Engineer: A tryptophan sits among methionines and tyrosines at this site on a cytidyltransferase-like domain-containing protein from Mucilaginibacter.

The target sequence is: MKRGLVIGKFLPLHIGHQALIGYALEHCDELIIVVGASDDEPIPGEVRLEWLKQTYADDSRVKPVLLSYDEAMASDAAVSIENMSRLWASYLKKQLPHIDVIFASESYGAYMGRFLDCESVIYEEPCKVVPVAAERIREEPALYAHLLPQAVKEYYKVQA

The starting minibinder, 88 residues long, is: SLSEKELIDILVAMAQEMAYFSGTLDNLDKVRRFVVKNLKFFGEDPKIADEVMKIYEEEKDDFKKMMDELDEKGKLNKDFFREFFKMI

Computed backbone of the complex, before any changes:
Amino acid sequence: MKRGLVIGKFLPLHIGHQALIGYALEHCDELIIVVGASDDEPIPGEVRLEWLKQTYADDSRVKPVLLSYDEAMASDAAVSIENMSRLWASYLKKQLPHIDVIFASESYGAYMGRFLDCESVIYEEPCKVVPVAAERIREEPALYAHLLPQAVKEYYKVQA
Amino acid sequence: SLSEKELIDILVAMAQEMAYFSGTLDNLDKVRRFVVKNLKFFGEDPKIADEVMKIYEEEKDDFKKMMDELDEKGKLNKDFFREFFKMI
Repeated sequence: MKRGLVIGKFLPLHIGHQALIGYALEHCDELIIVVGASDDEPIPGEVRLEWLKQTYADDSRVKPVLLSYDEAMASDAAVSIENMSRLWASYLKKQLPHIDVIFASESYGAYMGRFLDCESVIYEEPCKVVPVAAERIREEPALYAHLLPQAVKEYYKVQA
Repeated sequence: SLSEKELIDILVAMAQEMAYFSGTLDNLDKVRRFVVKNLKFFGEDPKIADEVMKIYEEEKDDFKKMMDELDEKGKLNKDFFREFFKMI
């Protein structure tokens, strides 16, 4: 049994995240999806967790979990990706079962794989399916409804 | 898992980075609060902050000098010091 990991904020969950998750599910038997959330974010972590649960309700391989962190840790000050990844990997080893592979869209995945002692896969889309920042989606959800799964469209009360 | 030594080393580096880029290297109260908050979040003993702060104070002038030299030479890439939480 091979266990994968995806980490994200999902602010909001969109089809780009689903592409990454879909790719991960082709390469593992169980997928843990960590929702990283802090109190200062515009959408509560519990809402984002519920979006994943609803979107993947029919796939028992998908295991969404919520990990809350203090807003002060996400302060304005820059901290190196490597140092933060070492600390988070140590924390996640205490919170999660063994991870065989992490799937990520950015370089933090390589750091996390190294410090989790697991394989890392950087997923690179052939064509970018979400051409705008998540902030733009939050500002104009009706304009970008076609990029959103049903649970997110229901939250924003929009139709594609 | 991280040894106590590894944890101390990571927190010193994070404190140095936070304090340098926020311009608060000499604000020891702010730096200690940052270290303690991280220790508490990760379920570690807050008393470890004492050793972190000792090393931070010993190194802060040398760290500042090194970072200022890198910045002056155009070799300081601020994107390398992006917040982890902004990337995920």

Analyst: The structures are predicted, and every binding outcome is computed from them, not measured. Each trial mutates the parent, meaning the best binder so far.

Engineer: Take lysine 86 to leucine, at a loop position that grazes the target's Lys9. Would it hurt the predicted grip?

Analyst: No, binding is expected to hold steady, and the parent stays. Leucine also only grazes Lys9, so this side chain probably contributes little.

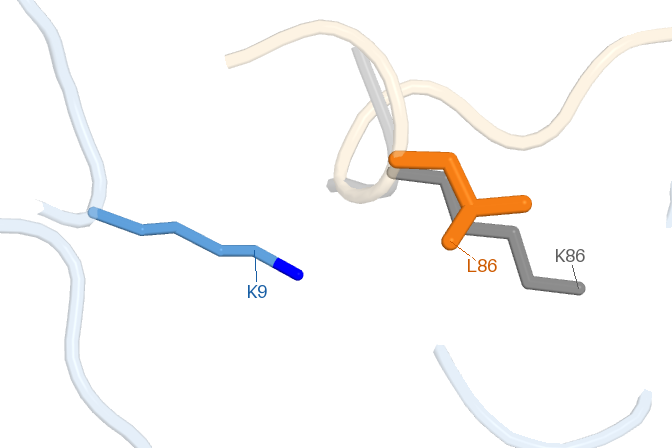
Lysine 86 to leucine beside target Lys9, with the old side chain gray, the new one orange and target residues blue. In every panel, a dashed line is a polar contact in that particular model; only those that persist from model to model count as bonds in the text.

Engineer: Phenylalanine 41 to leucine removes a second-helix ring lying against target Tyr69, Met73, Trp88 and Tyr91. True or false: variant and parent are predicted to bind about equally.

Analyst: True, and the parent stays. Leucine keeps only Tyr69, so the contacts don't explain this tolerance.

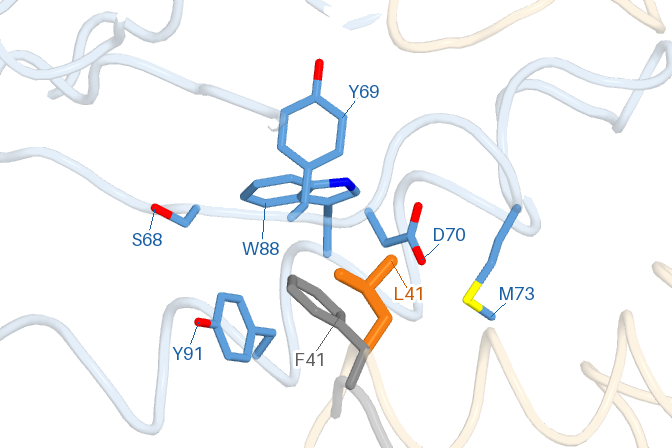
Phenylalanine 41 to leucine, with target Tyr69, Met73, Trp88 and Tyr91.

Engineer: Now methionine 14 to tyrosine with methionine 87 to arginine. Met14, in the first helix, touches target Val79, Asn83, Met84 and Leu87; Met87, in the terminal loop, touches target Ile81, Glu106 and Tyr108. Which design is predicted to bind more tightly?

Analyst: The parent, by far. The variant cannot be placed reliably on the target. Added bulk or charge may disrupt these largely nonpolar contacts, but neither mutation can be singled out.

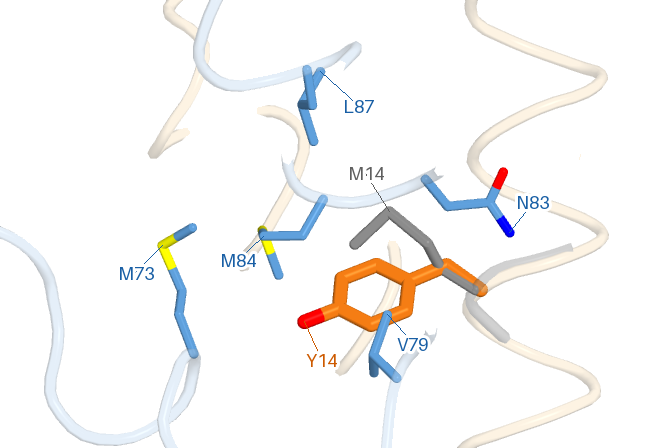
Methionine 14 to tyrosine, laid onto the parent's pose, with target Val79, Asn83, Met84 and Leu87.

Engineer: The binder's Phe42, in the second helix, meets target Met73, Leu87, Trp88 and Tyr91. Would phenylalanine 42 to leucine weaken modelled binding?

Analyst: No, predicted binding improves, and this becomes the parent. Leucine retains Leu87 and Tyr91, while its backbone hydrogen-bonds to target Lys94. A smaller hydrophobic group may let the helix end settle better.

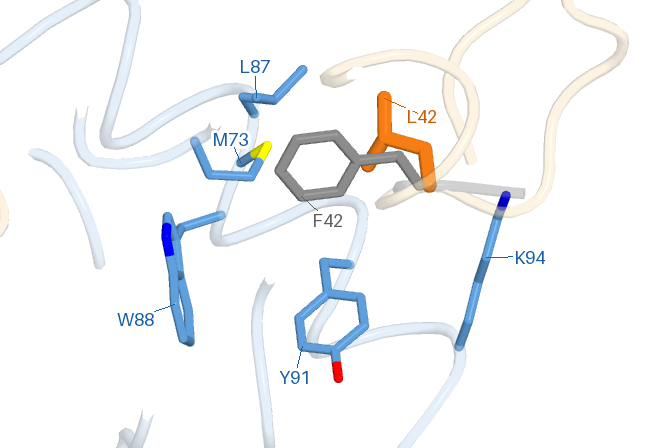
Phenylalanine 42 to leucine, with target Met73, Leu87, Trp88, Tyr91 and Lys94.

Engineer: Consider phenylalanine 81 to histidine with isoleucine 88 to serine, both in the terminal loop. Phe81 touches target Ser80; Ile88 touches target Ile7, Lys9 and Tyr108, and bonds backbone to backbone with Lys9. Predicted binding stays about equal: true or false?

Analyst: False; it is predicted to weaken. The pose shifts, His81 makes a backbone hydrogen bond with target Val79, and Ser88 finds no lasting partner. The binder's Phe85 also loses its bond to Lys9. Losing hydrophobic surface at either position could be responsible.

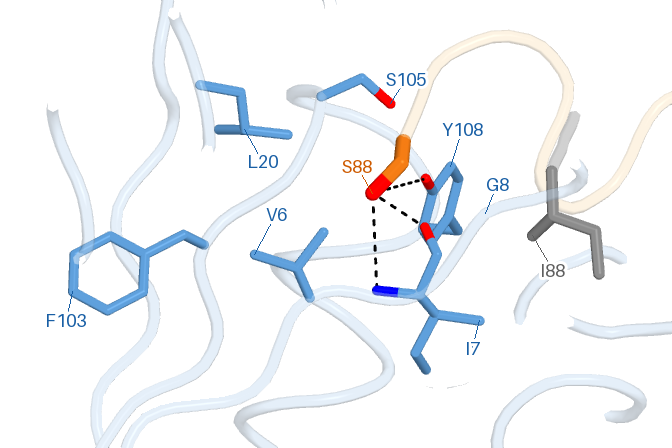
Isoleucine 88 to serine, with the parent laid onto the new pose, near target Val6, Ile7, Gly8 and Tyr108.

Engineer: Next, glutamate 17 to serine with glutamate 44 to glutamine. In the first helix, Glu17 rests against target Val79 and Ser80 and hydrogen-bonds to Ser80 and Asn83. Loop residue Glu44 forms a salt bridge with target Lys94. Which design has the tighter predicted hold?

Analyst: The parent, by a wide margin; the variant has no dependable placement. Serine probably lacks glutamate's reach, and neutral glutamine cannot form a salt bridge, though their separate costs are unknown.

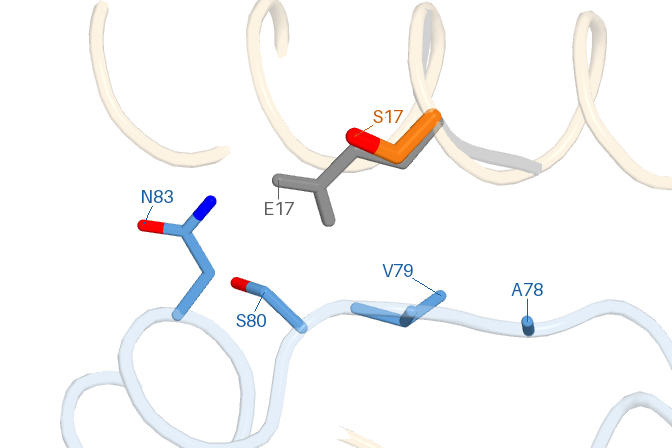
Glutamate 17 to serine, laid onto the parent's pose, with target Val79, Ser80 and Asn83.

Engineer: Lysine 37 to alanine shortens a second-helix residue touching target Ala72. Would that loosen the modelled grip?

Analyst: No, it is predicted to tighten, and the mutation carries forward. Alanine nestles against target Asp70, Ala72 and Met73, and the binder's Phe34 also reaches Met73, although its Glu17 loses hydrogen bonds. A small side chain probably allows a closer approach.

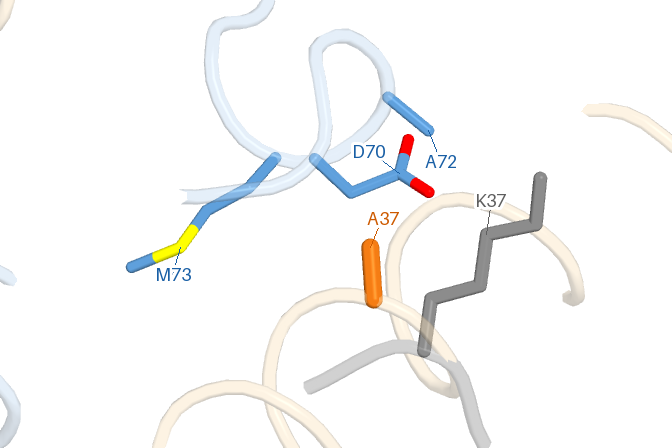
Lysine 37 to alanine, with target Asp70, Ala72 and Met73.

Engineer: Phenylalanine 81 to methionine replaces a ring now touching target Val79 and Ser80. True or false: computed binding is about the same.

Analyst: False; the variant is predicted to bind worse. Methionine keeps only Ser80, and the binder's Arg82 loses its backbone hydrogen bond with Val79. The ring may help align the two loops.

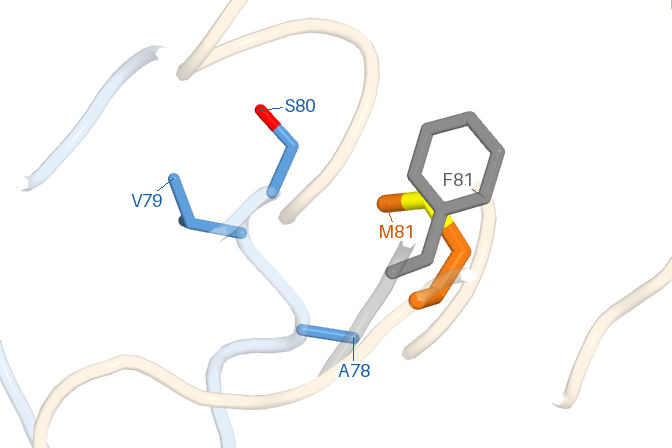
Phenylalanine 81 to methionine, with target Ala78, Val79 and Ser80.

Engineer: Compare methionine 87 to lysine with the parent, whose methionine meets target Ile81, Glu106, Ser107 and Tyr108. Which is expected to bind more tightly?

Analyst: The parent. Lysine keeps Ile81 and Glu106 but loses Ser107 and Tyr108, and forms no salt bridge with the glutamate. This spot seems to prefer a nonpolar side chain, consistent with the earlier arginine pairing.

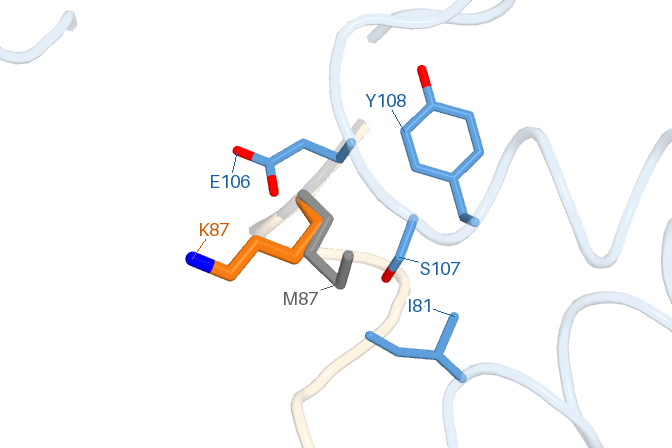
Methionine 87 to lysine, with target Ile81, Glu106, Ser107 and Tyr108.

Engineer: What about serine 22 to methionine with phenylalanine 81 to tryptophan? Ser22, in the first helix, brushes target Ala77, while Phe81 meets target Val79 and Ser80. Would predicted binding suffer?

Analyst: Yes, it is expected to weaken. Met22 sits more fully against Ala77 and Trp81 keeps the same partners, so the contacts leave the decline unexplained.

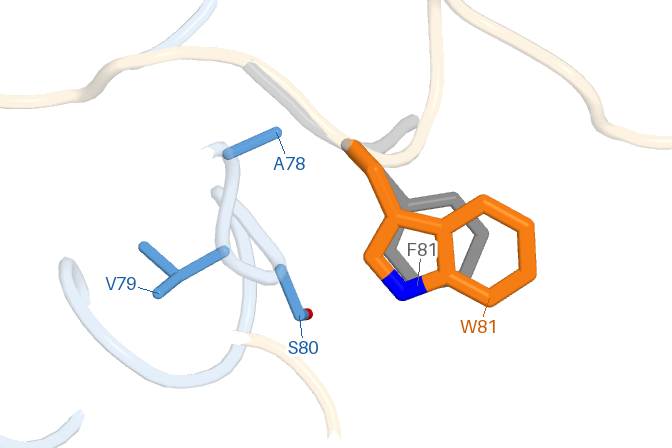
Phenylalanine 81 to tryptophan, with target Ala78, Val79 and Ser80.

Engineer: Take phenylalanine 80 to glutamate with glutamate 83 to asparagine, in the terminal loop. Phe80 shares a backbone hydrogen bond with target Ile81, and Glu83 lies against target Asp76. Is it true that predicted binding stays level?

Analyst: No, the variant is predicted to bind far better and becomes the parent. Glu80 keeps the backbone bond, while Asn83 hydrogen-bonds to the backbone of target Ala74 and touches Ala77. Removing a negative charge beside Asp76 may relieve repulsion, but the gain belongs to the pair.

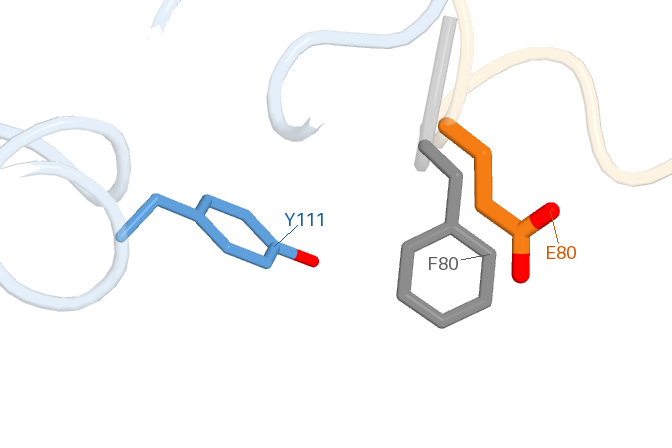
Phenylalanine 80 to glutamate, with target Tyr111.

Engineer: Now isoleucine 10 to leucine with isoleucine 88 to leucine. Ile10, in the first helix, touches target Asn83, Arg86 and Leu87; Ile88 touches target Ile7, Lys9, Trp88 and Tyr108. Which design is modelled as tighter?

Analyst: Neither; they look equivalent, so the parent stays. Both leucines keep those partners, and Leu88 adds target Gly8. Hydrophobic character seems to matter more here than branching.

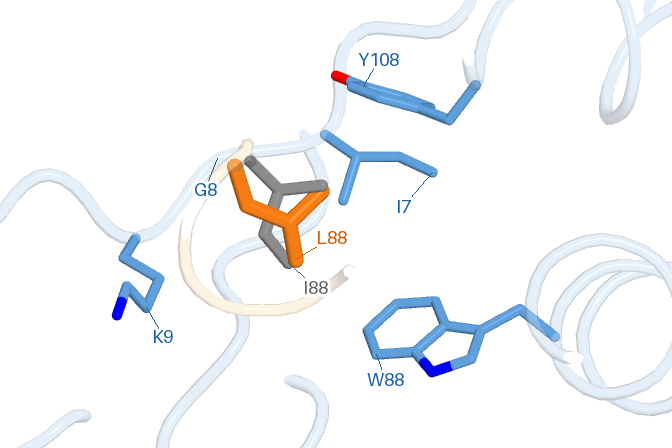
Isoleucine 88 to leucine, with target Ile7, Gly8, Lys9, Trp88 and Tyr108.

Engineer: Consider isoleucine 10 to glutamate with phenylalanine 81 to leucine. Ile10 has those same partners, and Phe81 now touches only target Val79. Would the pair hurt predicted binding?

Analyst: Yes, the predicted loss is large. Glu10 forms a salt bridge with target Arg86, but the binder's Glu6 loses its own, and the isoleucine's packing disappears. Leu81 touches target Ser80 instead of Val79. The new bridge probably just replaces an existing one, and either mutation could drive the loss.

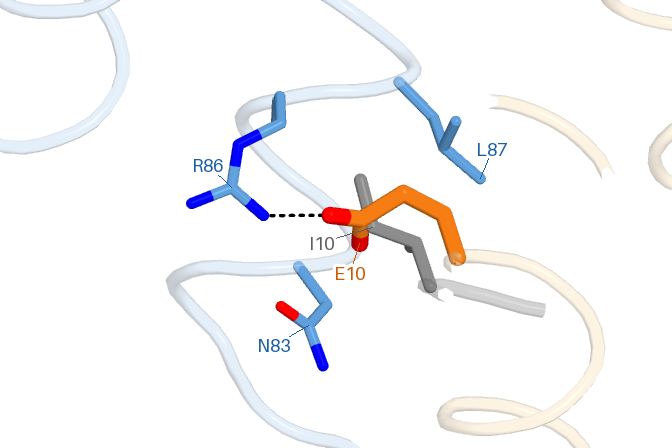
Isoleucine 10 to glutamate, with target Asn83, Arg86 and Leu87.

Engineer: Phenylalanine 85 to glycine changes a loop residue lying among target Tyr69, Met73, Ala74, Met84 and Trp88, its backbone hydrogen-bonded to Lys9. True or false: predicted binding matches the parent's.

Analyst: False; modelled binding is far worse. Glycine merely skims Lys9. It probably leaves a hydrophobic pocket empty and makes the loop floppier.

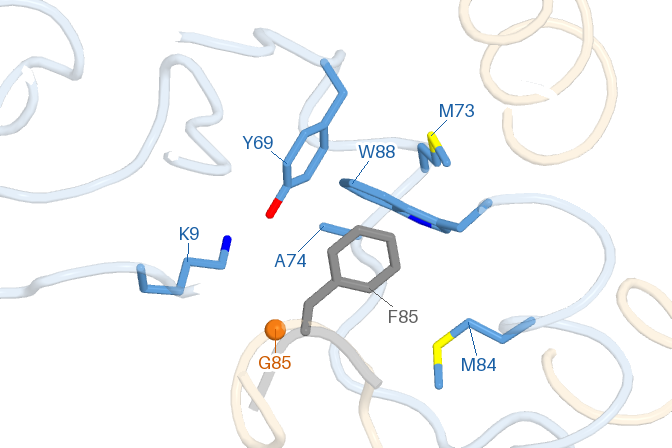
Phenylalanine 85 to glycine, with target Lys9, Tyr69, Met73, Ala74, Met84 and Trp88.

Engineer: Methionine 18 to isoleucine alters a first-helix residue that lightly brushes the target loop from Asp76 to Val79. Is variant or parent expected to hold more tightly?

Analyst: The parent. Isoleucine makes firmer contact with Ala77 and Val79, but the binder's Ser22 loses its contact with Asp76, and its Lys30 loses a salt bridge there. Branching near the backbone may nudge that loop aside.

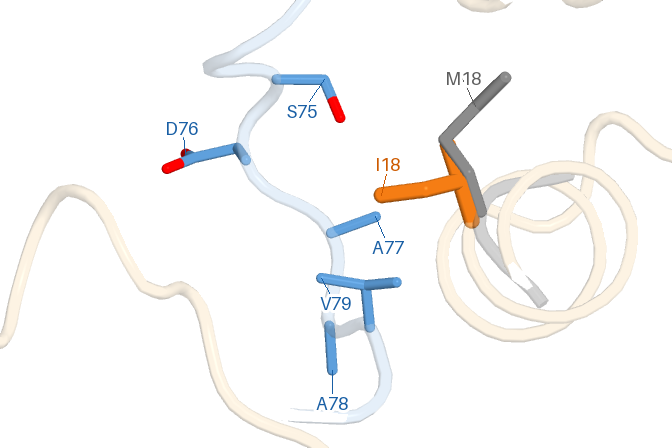
Methionine 18 to isoleucine, with target Asp76, Ala77, Ala78 and Val79.

Engineer: Phenylalanine 85 to leucine replaces the ring among target Tyr69, Met73, Ala74, Met84 and Trp88 with another hydrophobic group. Would it weaken the predicted hold?

Analyst: Yes, predicted binding falls sharply. Leucine keeps the backbone bond to target Lys9 and most neighbors, but misses Met84. Together with glycine, this suggests the pocket needs the ring's size or flat shape.

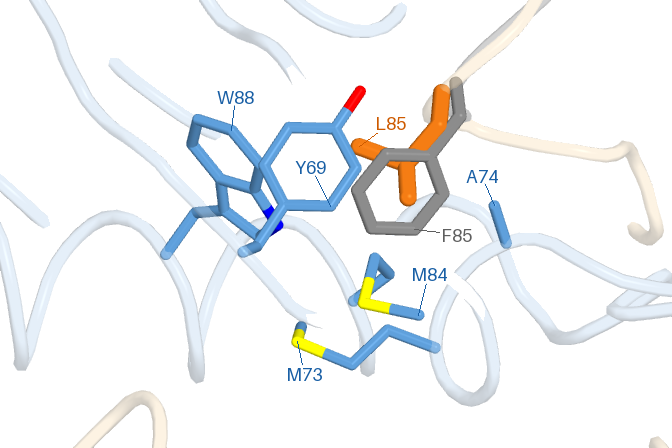
Phenylalanine 85 to leucine, with target Tyr69, Met73, Ala74, Met84 and Trp88.

Engineer: Take arginine 82 to lysine. This loop arginine touches target Ile81, shares a backbone hydrogen bond with Val79 and forms a salt bridge with Glu106. True or false: the designs are predicted to bind about equally.

Analyst: True, so the parent stays. Lysine keeps the Ile81 contact and backbone bond without the salt bridge, which therefore seems dispensable.

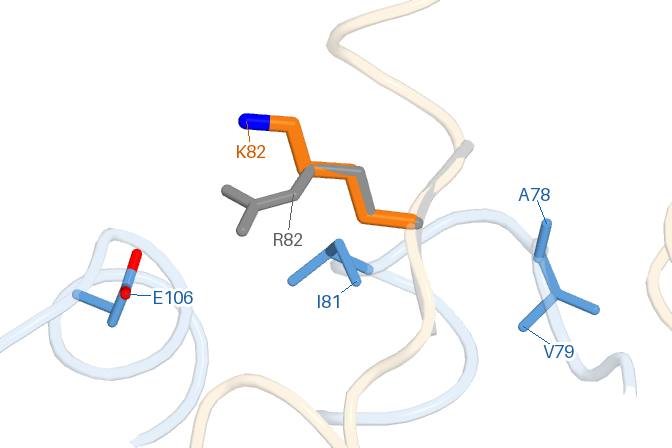
Arginine 82 to lysine, with target Val79, Ile81 and Glu106.

Engineer: Which design ranks best overall?

Analyst: The one combining phenylalanine 42 to leucine, lysine 37 to alanine, phenylalanine 80 to glutamate and glutamate 83 to asparagine. It is predicted to bind far better than the start, with a confidently modelled interface.

Its sequence is: SLSEKELIDILVAMAQEMAYFSGTLDNLDKVRRFVVANLKFLGEDPKIADEVMKIYEEEKDDFKKMMDELDEKGKLNKDEFRNFFKMI

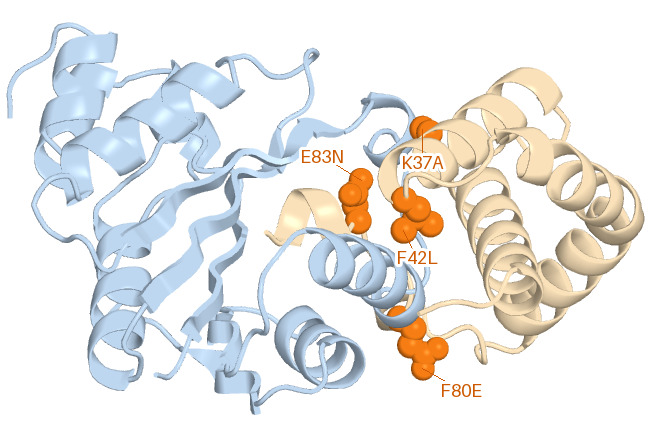
The whole final complex, with the target pale blue, the binder pale orange and side chains that differ from the start as orange spheres.

Engineer: What does this target want from a binder?

Analyst: The predictions favor hydrophobic anchors in the binder's terminal loop: Phe85 beside target Trp88 and Met84, Met87 against target Tyr108, Phe81 against target Val79, and isoleucine or leucine at 88. In the binder's helices, they favor a small residue at 37, leucine at 42 and methionine over isoleucine at 18. On paired evidence only, they also favor Glu80 with Asn83, an aliphatic residue at 10, and keeping Met14, Glu17 and Glu44.

They disfavor shrinking the binder's Phe85, replacing its Phe81, or putting positive charge at 87. A new contact is worth judging by what it displaces, especially around the target's Asp76 and Arg86.